Scientist: The target is a RelE/ParE family toxin from a type II toxin-antitoxin system of Terriglobia, with this sequence: MKPFVLTKRAKQDVDEIWDYIAIDNGEAADRVMQALEEGMLRLAKNHGTGHWREELTDKRHRFLLVHSYLIIYRPNTKPLQIVRVLHSSRDVQGILGTLPDAQ

The starting binder is a nanobody: QVQLQESGGGLVQAGGSLRLSCTVSGRTPSYAAMGWFRQAAGKGREFVAAMDRYFGITYHTDSVKGRFTISKDSAKNTMYLQMNSLKPEDTAVYYCAHSTRASGPGSLELYGNWGQGTQVTVSS

Folding the sequences together gives this model.
Amino acid sequence: MKPFVLTKRAKQDVDEIWDYIAIDNGEAADRVMQALEEGMLRLAKNHGTGHWREELTDKRHRFLLVHSYLIIYRPNTKPLQIVRVLHSSRDVQGILGTLPDAQ
Amino acid sequence: QVQLQESGGGLVQAGGSLRLSCTVSGRTPSYAAMGWFRQAAGKGREFVAAMDRYFGITYHTDSVKGRFTISKDSAKNTMYLQMNSLKPEDTAVYYCAHSTRASGPGSLELYGNWGQGTQVTVSS
């Protein structure tokens, strides 16, 4: 059992990332996924590893940058909940306004 | 070249259990998921279950949910399909394969590097 869980939307995010990269380079897609998994494992071991981004959202979500991707998670869930994985060039602030409220 | 080898098939009474194994050897290509498919006599291959490579997320076709469990042992480079509460309609040759797409893990056309298959026969 993994010490973290991806929401349905986060799983869609990582699937899309893999598929997009793999069109041109399967090995690059593998490397990105390995780095994302390692980042999620690090976050699961220490929820404080990520950062607050005041300009992007409230204090209910934290962020870890891995390559060009932001892992967005809720700090205090058990197991750790990965909410989204987004390319850093996207409108993250607008997207974060649609995230479920922390409860 | 990658080889996938299924094992663990056999004859079992309805209500019984079997555990199938899929062992990967050789040079493994990039892949997004590993899946199990089955083919009953005179039918096409149909999706049974899959597990994504990186996050351990599993998928099952509706007719096997709650009865079949997919898992892996990375140290042995082996994927398993635990089949409980078997029914005669589960009788088929079971195949494992790699998918080259993460989205749509039940889509037969996205799978390659098929194993040779292992027969599962469930008697009434």

Numbering runs sequentially along each chain, with no antibody scheme. How does the binder sit?

Colleague: All structures and binding effects here are computed, not measured. The binder's CDR2 reaches a largely helical surface, with F55 nestled among target F4, L6, V14, M33, E37 and M40. Binder S30, R53 and Y54 converge on target D30, while D52, I57 and Y59 meet target K11. A32 in CDR1 rests against target W18, and CDR3 lies along target D15 and D19.

Scientist: Binder G56, in CDR2, only grazes target K2. Does G56K outperform the starting design?

Colleague: No, it is predicted to underperform badly, with no reliable placement on the target. Lysine may be repelled by K2, or the loop may need glycine's flexibility.

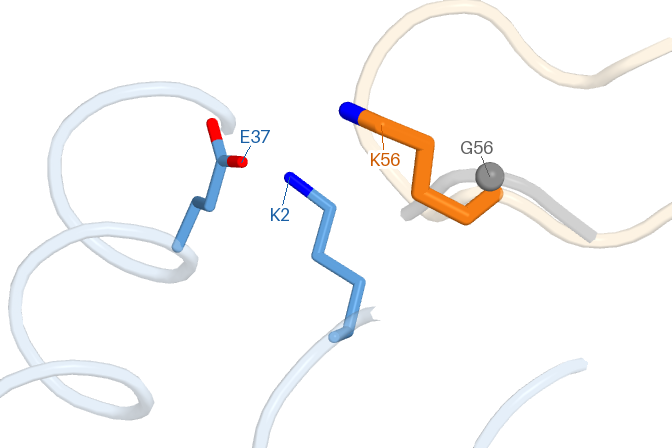
G56K laid onto the earlier pose near target K2 and E37, with the old residue gray, the new one orange and target residues blue. These views use one predicted model apiece and draw its polar contacts as dashes; the discussion ignores those that don't recur across predictions.

Scientist: F55W/I57A changes the phenylalanine in that mostly hydrophobic pocket and the isoleucine against target K11. Does it qualify as an improvement?

Colleague: It doesn't; predicted binding drops sharply, and the complex is uncertain. Tryptophan may be too bulky and alanine too short, but their effects can't be separated.

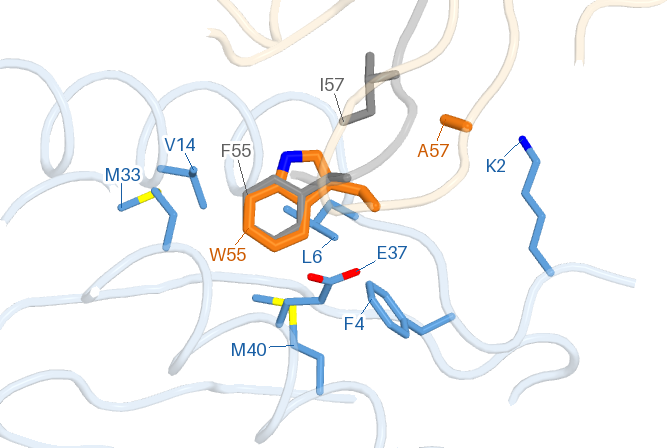
F55W/I57A with target F4, L6, V14, M33 and M40.

Scientist: Binder Y54 hydrogen-bonds to target D30 and lies against M33 and Q34, next to F55 in its pocket. How does Y54Q/F55D alter the interaction?

Colleague: The modelled interaction is greatly diminished, with no dependable pose. Both rings are gone, and burying aspartate among nonpolar residues, near target E37, is probably costly.

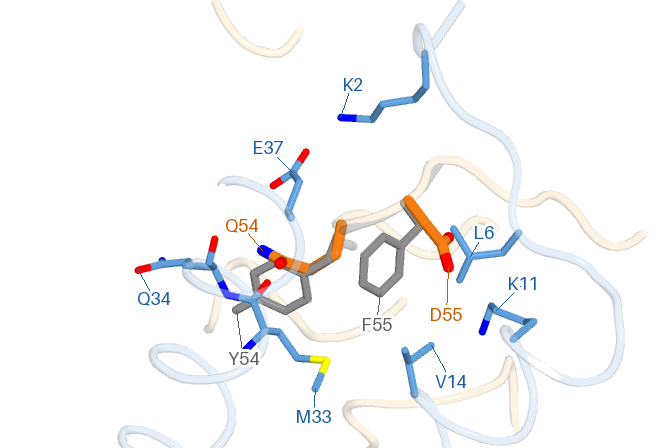
Y54Q/F55D laid onto the earlier pose near target L6, V14, M33, Q34 and E37.

Scientist: In CDR1, S30 hydrogen-bonds to target D30 and the backbone of G26 and E27, while Y31 brushes W18 and D30. Does binding rise after S30V/Y31N?

Colleague: No, it falls steeply in the prediction, and the binder finds no clear position. Valine lacks serine's hydroxyl, a plausible cause, though Y31N may contribute.

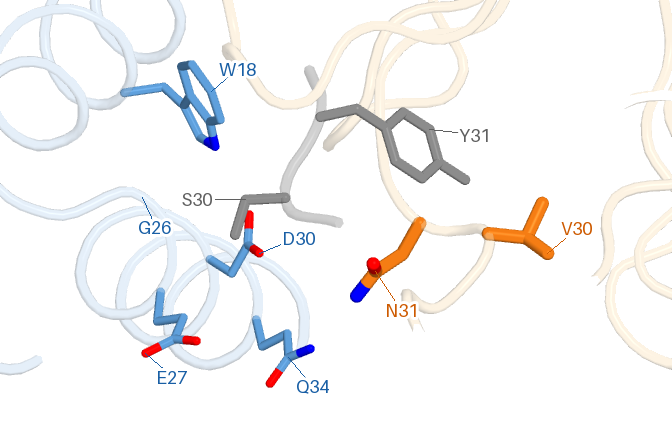
S30V/Y31N laid onto the earlier pose near target W18, G26, E27 and D30.

Scientist: Binder A32 rests against target W18. What happens to binding with A32P?

Colleague: Binding is predicted to improve, so this mutant becomes the current lead. Proline keeps the W18 contact, and binder F55 now also reaches target L36. Proline's ring may stiffen CDR1 in a suitable shape while offering W18 a compact nonpolar surface.

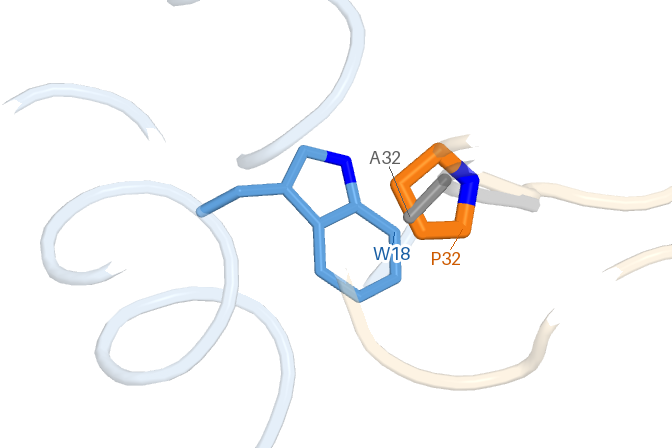
A32P beside target W18.

Scientist: P32I/Y54E replaces that proline at W18 and the tyrosine against target D30, M33 and Q34. Does it outperform the current lead?

Colleague: No, it is expected to do far worse, and no trustworthy arrangement emerges. Glutamate would bring negative charge beside D30, and isoleucine may loosen the loop; either could be responsible.

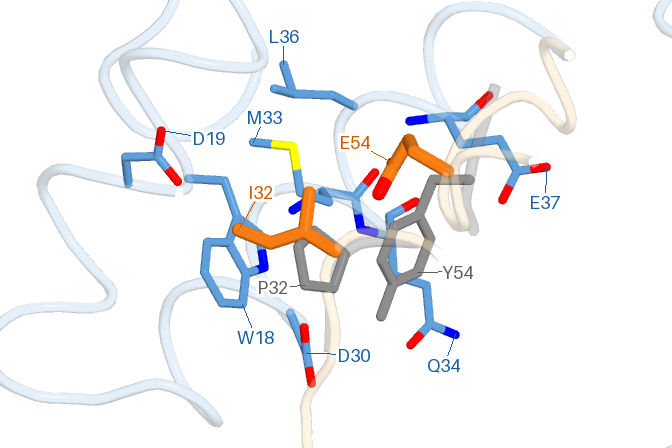
P32I/Y54E laid onto the earlier pose near target W18, D30, M33 and Q34.

Scientist: F55Y adds a hydroxyl to the ring enclosed by target F4, L6, V14, M33, L36, E37 and M40. Does that make the cut?

Colleague: It doesn't; computed binding goes far down, and the docking becomes uncertain. The hydroxyl probably costs room and is awkward to bury in such a greasy site.

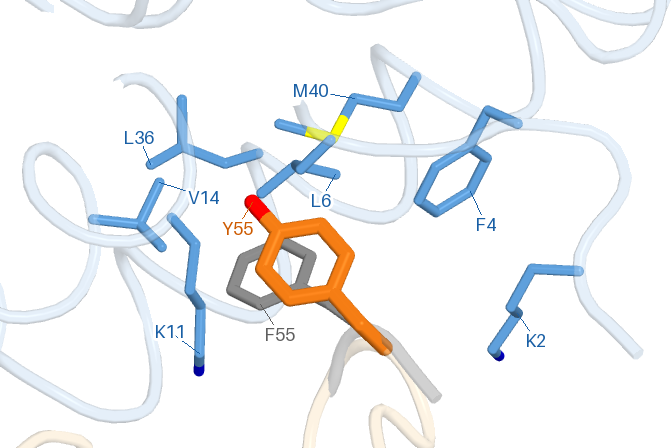
F55Y laid onto the earlier pose near target F4, L6, V14, L36 and M40.

Scientist: Binder R53, in CDR2, forms a salt bridge with target D30. How does R53L affect the interaction?

Colleague: It is strongly diminished in the model. Leucine makes no lasting contact, binder S30 loses its bond to the G26 backbone, and F55 loses L36. Binder D52 also sits close to the like-charged target D15. The salt bridge likely helps seat the surrounding residues.

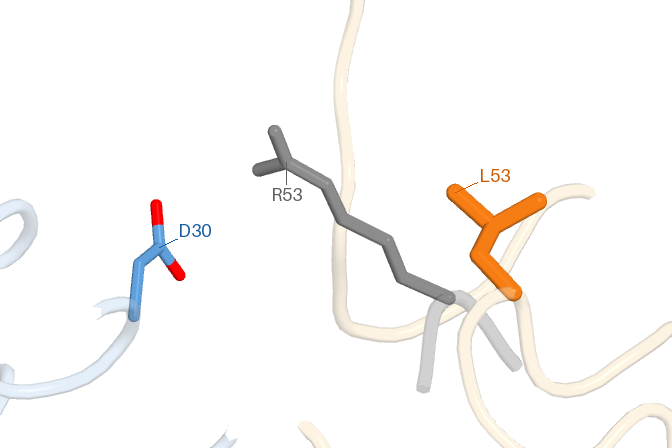
R53L beside target D30.

Scientist: Y31W/Y54F changes one tyrosine that skims target W18 and D30, and another that bonds to D30 and lies against M33 and Q34. Does binding go up?

Colleague: No, predicted binding stays about flat, so the current lead stands. Binder W31 only brushes W18. F54 loses the hydrogen bond but keeps the packing and adds W18, while F55 loses L36. This suggests the ring at 54 matters more than its hydroxyl.

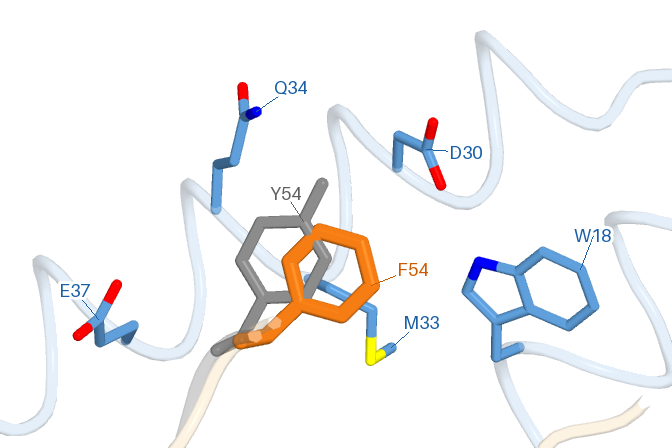
Y54F with target W18, D30, M33 and Q34.

Scientist: Binder D52 forms a salt bridge with target K11, and S103 in CDR3 bonds to target D19 through backbone and side chain. What happens with D52K/S103T?

Colleague: Predicted binding improves, and both substitutions join A32P in the current lead. K52 forms a salt bridge with target D15, and T103 keeps both kinds of bond to D19. Binder Y54 now touches target E37, and the backbones of F55 and G56 bond to E37 and K2 respectively. Lysine plausibly suits this acidic stretch of helix, but neither substitution is tested alone.

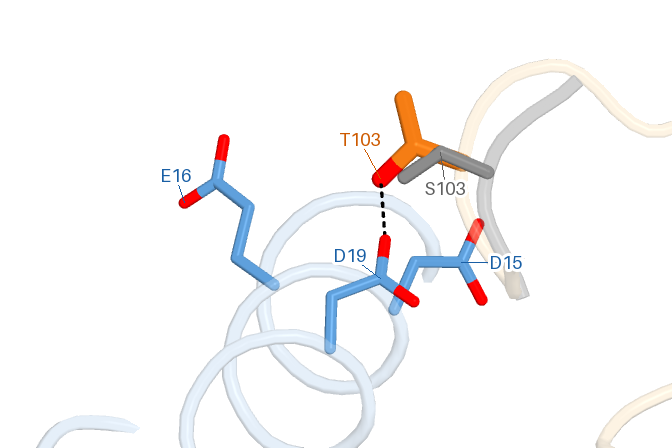
S103T with target D15, E16 and D19.

Scientist: Binder Y31 has glancing contact with W18 and D30, and R101 in CDR3 leans on target D19. Does Y31N/R101Y beat the current lead?

Colleague: No, it is predicted to underperform. Both new residues touch the target only lightly. Binder T100 gains a backbone bond to W18, but S30 loses its bond to E27 and Y54 its packing against D30. Removing a positive charge near D19 may hurt, though the substitutions are confounded.

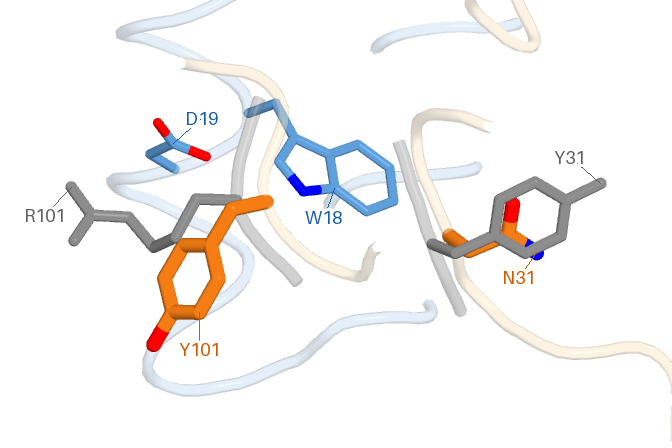
Y31N/R101Y with target W18 and D19.

Scientist: R53Y/A102M replaces the arginine paired with target D30 and the CDR3 alanine that touches D15 and W18 and bonds to D19 through its backbone. Does it qualify?

Colleague: It doesn't; expected binding goes down a long way. M102 keeps alanine's contacts, but Y53 has no stable partner, binder Y54 lets go of D30, and S30 loses E27. The resemblance to R53L points to the missing salt bridge, without clearing methionine.

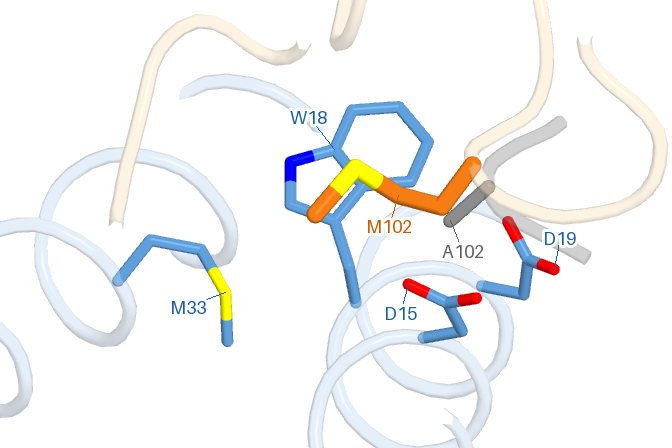
A102M with target D15, W18, D19 and M33.

Scientist: Y31F/F55L changes the tyrosine at the edge of W18 and D30, and the pocket phenylalanine, whose backbone bonds to E37. What does that do to the interaction?

Colleague: The predicted interaction is diminished. Binder F31 only grazes W18. L55 keeps target F4, V14, E37 and M40 but loses L6, M33, L36 and the backbone bond. Binder Y54 loses its D30 bond and E37 contact. Leucine probably underfills the pocket, although this pair doesn't isolate it.

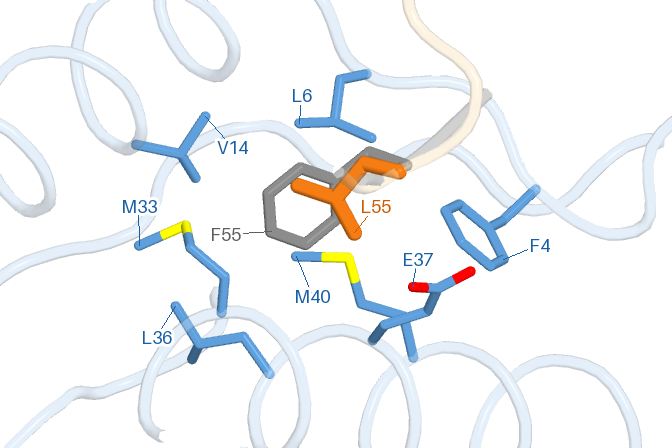
Y31F/F55L, showing position 55 among target F4, L6, V14, M33, L36 and M40.

Scientist: Binder Y54 spans target D30, M33, Q34 and E37, and F55 fills the pocket. Does binding rise after Y54E/F55N?

Colleague: No, the prediction falls heavily, with no credible pose. As with Y54Q/F55D, polar residues presumably can't replace the rings' packing, and glutamate would face acidic neighbours.

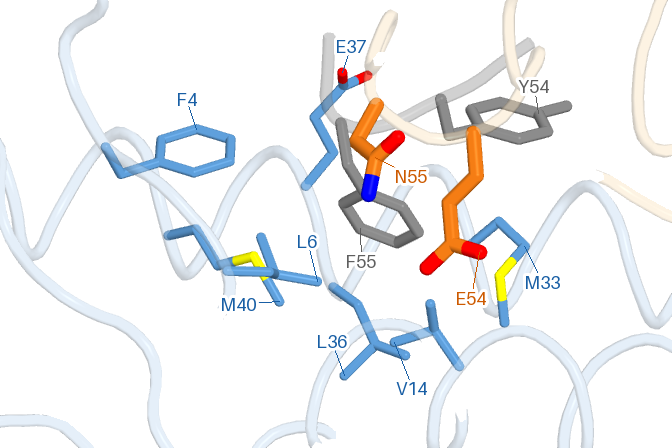
Y54E/F55N laid onto the earlier pose near target F4, V14, M33, E37 and M40.

Scientist: Binder P32 sits against target W18, and R101 against D19. What becomes of binding with P32W/R101S?

Colleague: It deteriorates in the model. W32 touches W18 and adds packing and a hydrogen bond with D15, while S101 only skims W18 and D19. Binder T100 gains a backbone bond to W18, but A102 loses W18, T103 its backbone bond to D19, and Y54 its packing against D30. Tryptophan may crowd CDR3, or arginine may be missed.

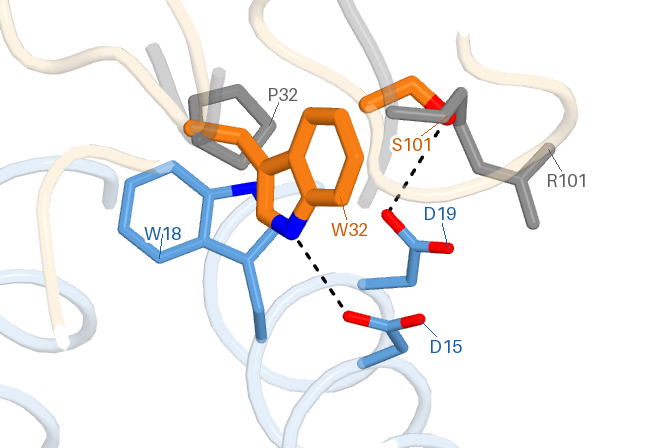
P32W/R101S with target D15, W18 and D19.

Scientist: F55Y/I57G alters the pocket residue and the isoleucine against target K11. Does this mutant outperform the current lead?

Colleague: No, its predicted binding is weaker. Tyrosine does find a place this time, bonding to the M33 backbone, but it misses F4 and L36. Binder G57 makes no consistent contact, G56 loses K2, and A102 loses W18. Tyrosine again seems a poorer fit, though losing isoleucine could also matter.

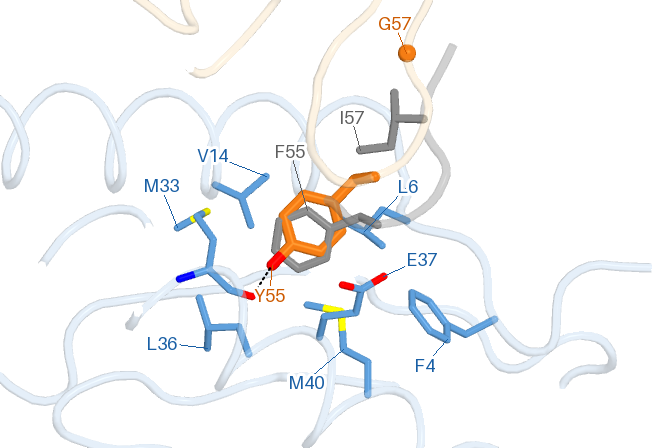
F55Y/I57G with target F4, L6, V14, M33, L36 and M40.

Scientist: Binder T100, in CDR3, just brushes target W18. Does T100V count as a gain?

Colleague: It doesn't; modelled binding is essentially flat, and threonine stays. The similarly shaped valine touches W18 just as lightly, so the hydroxyl seems to add little.

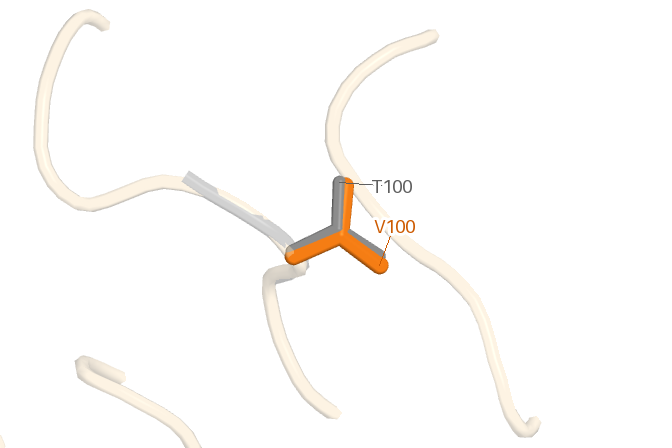
Close-up of T100V, with no target residue near enough to be drawn.

Scientist: How does F55L alone alter the interaction, given phenylalanine's reach across the pocket from F4 to M40?

Colleague: It is diminished, according to the prediction. Leucine keeps the backbone bond to target E37 but again misses L6, M33 and L36. Binder Y54 loses its D30 bond and E37 contact, and G56 loses K2. So F55L suffices for a predicted loss without Y31F, probably because leucine is too small.

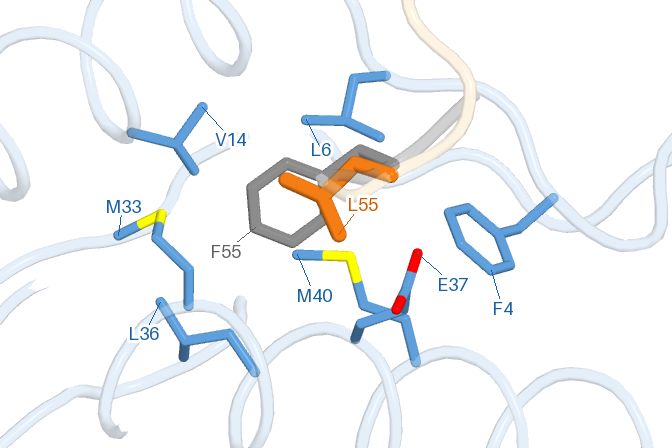
F55L with target F4, L6, V14, M33, L36 and M40.

Scientist: Binder A102 touches target D15 and W18, and its backbone bonds to D19. Does binding rise after A102G?

Colleague: No, it is predicted to stay roughly level, so alanine remains. Glycine gives up the packing but keeps the backbone bond, suggesting the methyl group contributes little.

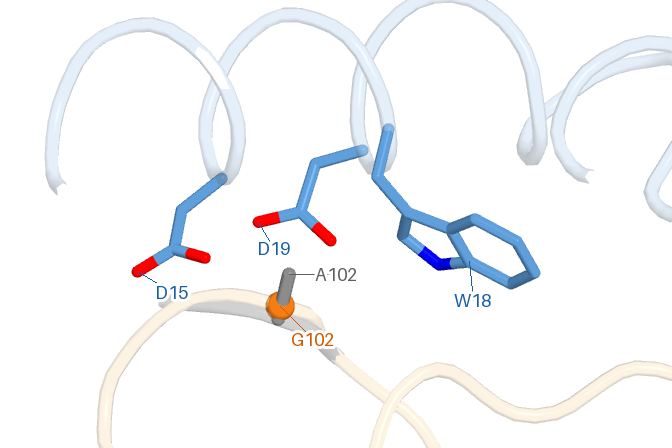
A102G with target D15, W18 and D19.

Scientist: Which design comes out best overall?

Colleague: A32P/D52K/S103T, which has a confidently modelled interface and is predicted to bind far better than the start: QVQLQESGGGLVQAGGSLRLSCTVSGRTPSYPAMGWFRQAAGKGREFVAAMKRYFGITYHTDSVKGRFTISKDSAKNTMYLQMNSLKPEDTAVYYCAHSTRATGPGSLELYGNWGQGTQVTVSS

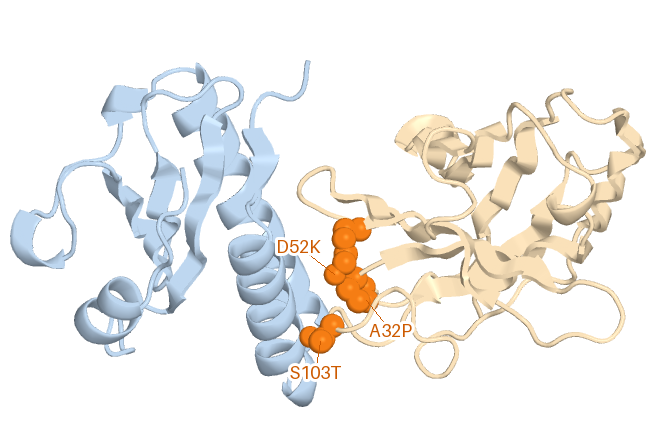
The whole final complex, with the target pale blue, the binder pale orange and side chains that differ from the start as orange spheres.

Scientist: What does this target want from a binder?

Colleague: The predictions favor phenylalanine at binder position 55, filling the pocket around target F4, L6, V14, M33, L36 and M40. Beside it they favor an aromatic ring at 54 and glycine at 56. Target D30 is best served by arginine at 53, with serine at 30 bonding alongside. Proline at 32 suits target W18. Along target D15 and D19, the favored combination is lysine at 52, threonine at 103 and arginine retained at 101, though their separate contributions are unresolved.

Binder positions 100 and 102 tolerate the conservative changes tried, and 31 appears to accept another aromatic ring, all without predicted gain. The predictions argue against smaller, larger or more polar residues at 55, against losing the positive charge at 53, and against lysine at 56. More tentatively, they discourage acid at 54, valine at 30 and trimming I57, each seen only alongside another substitution.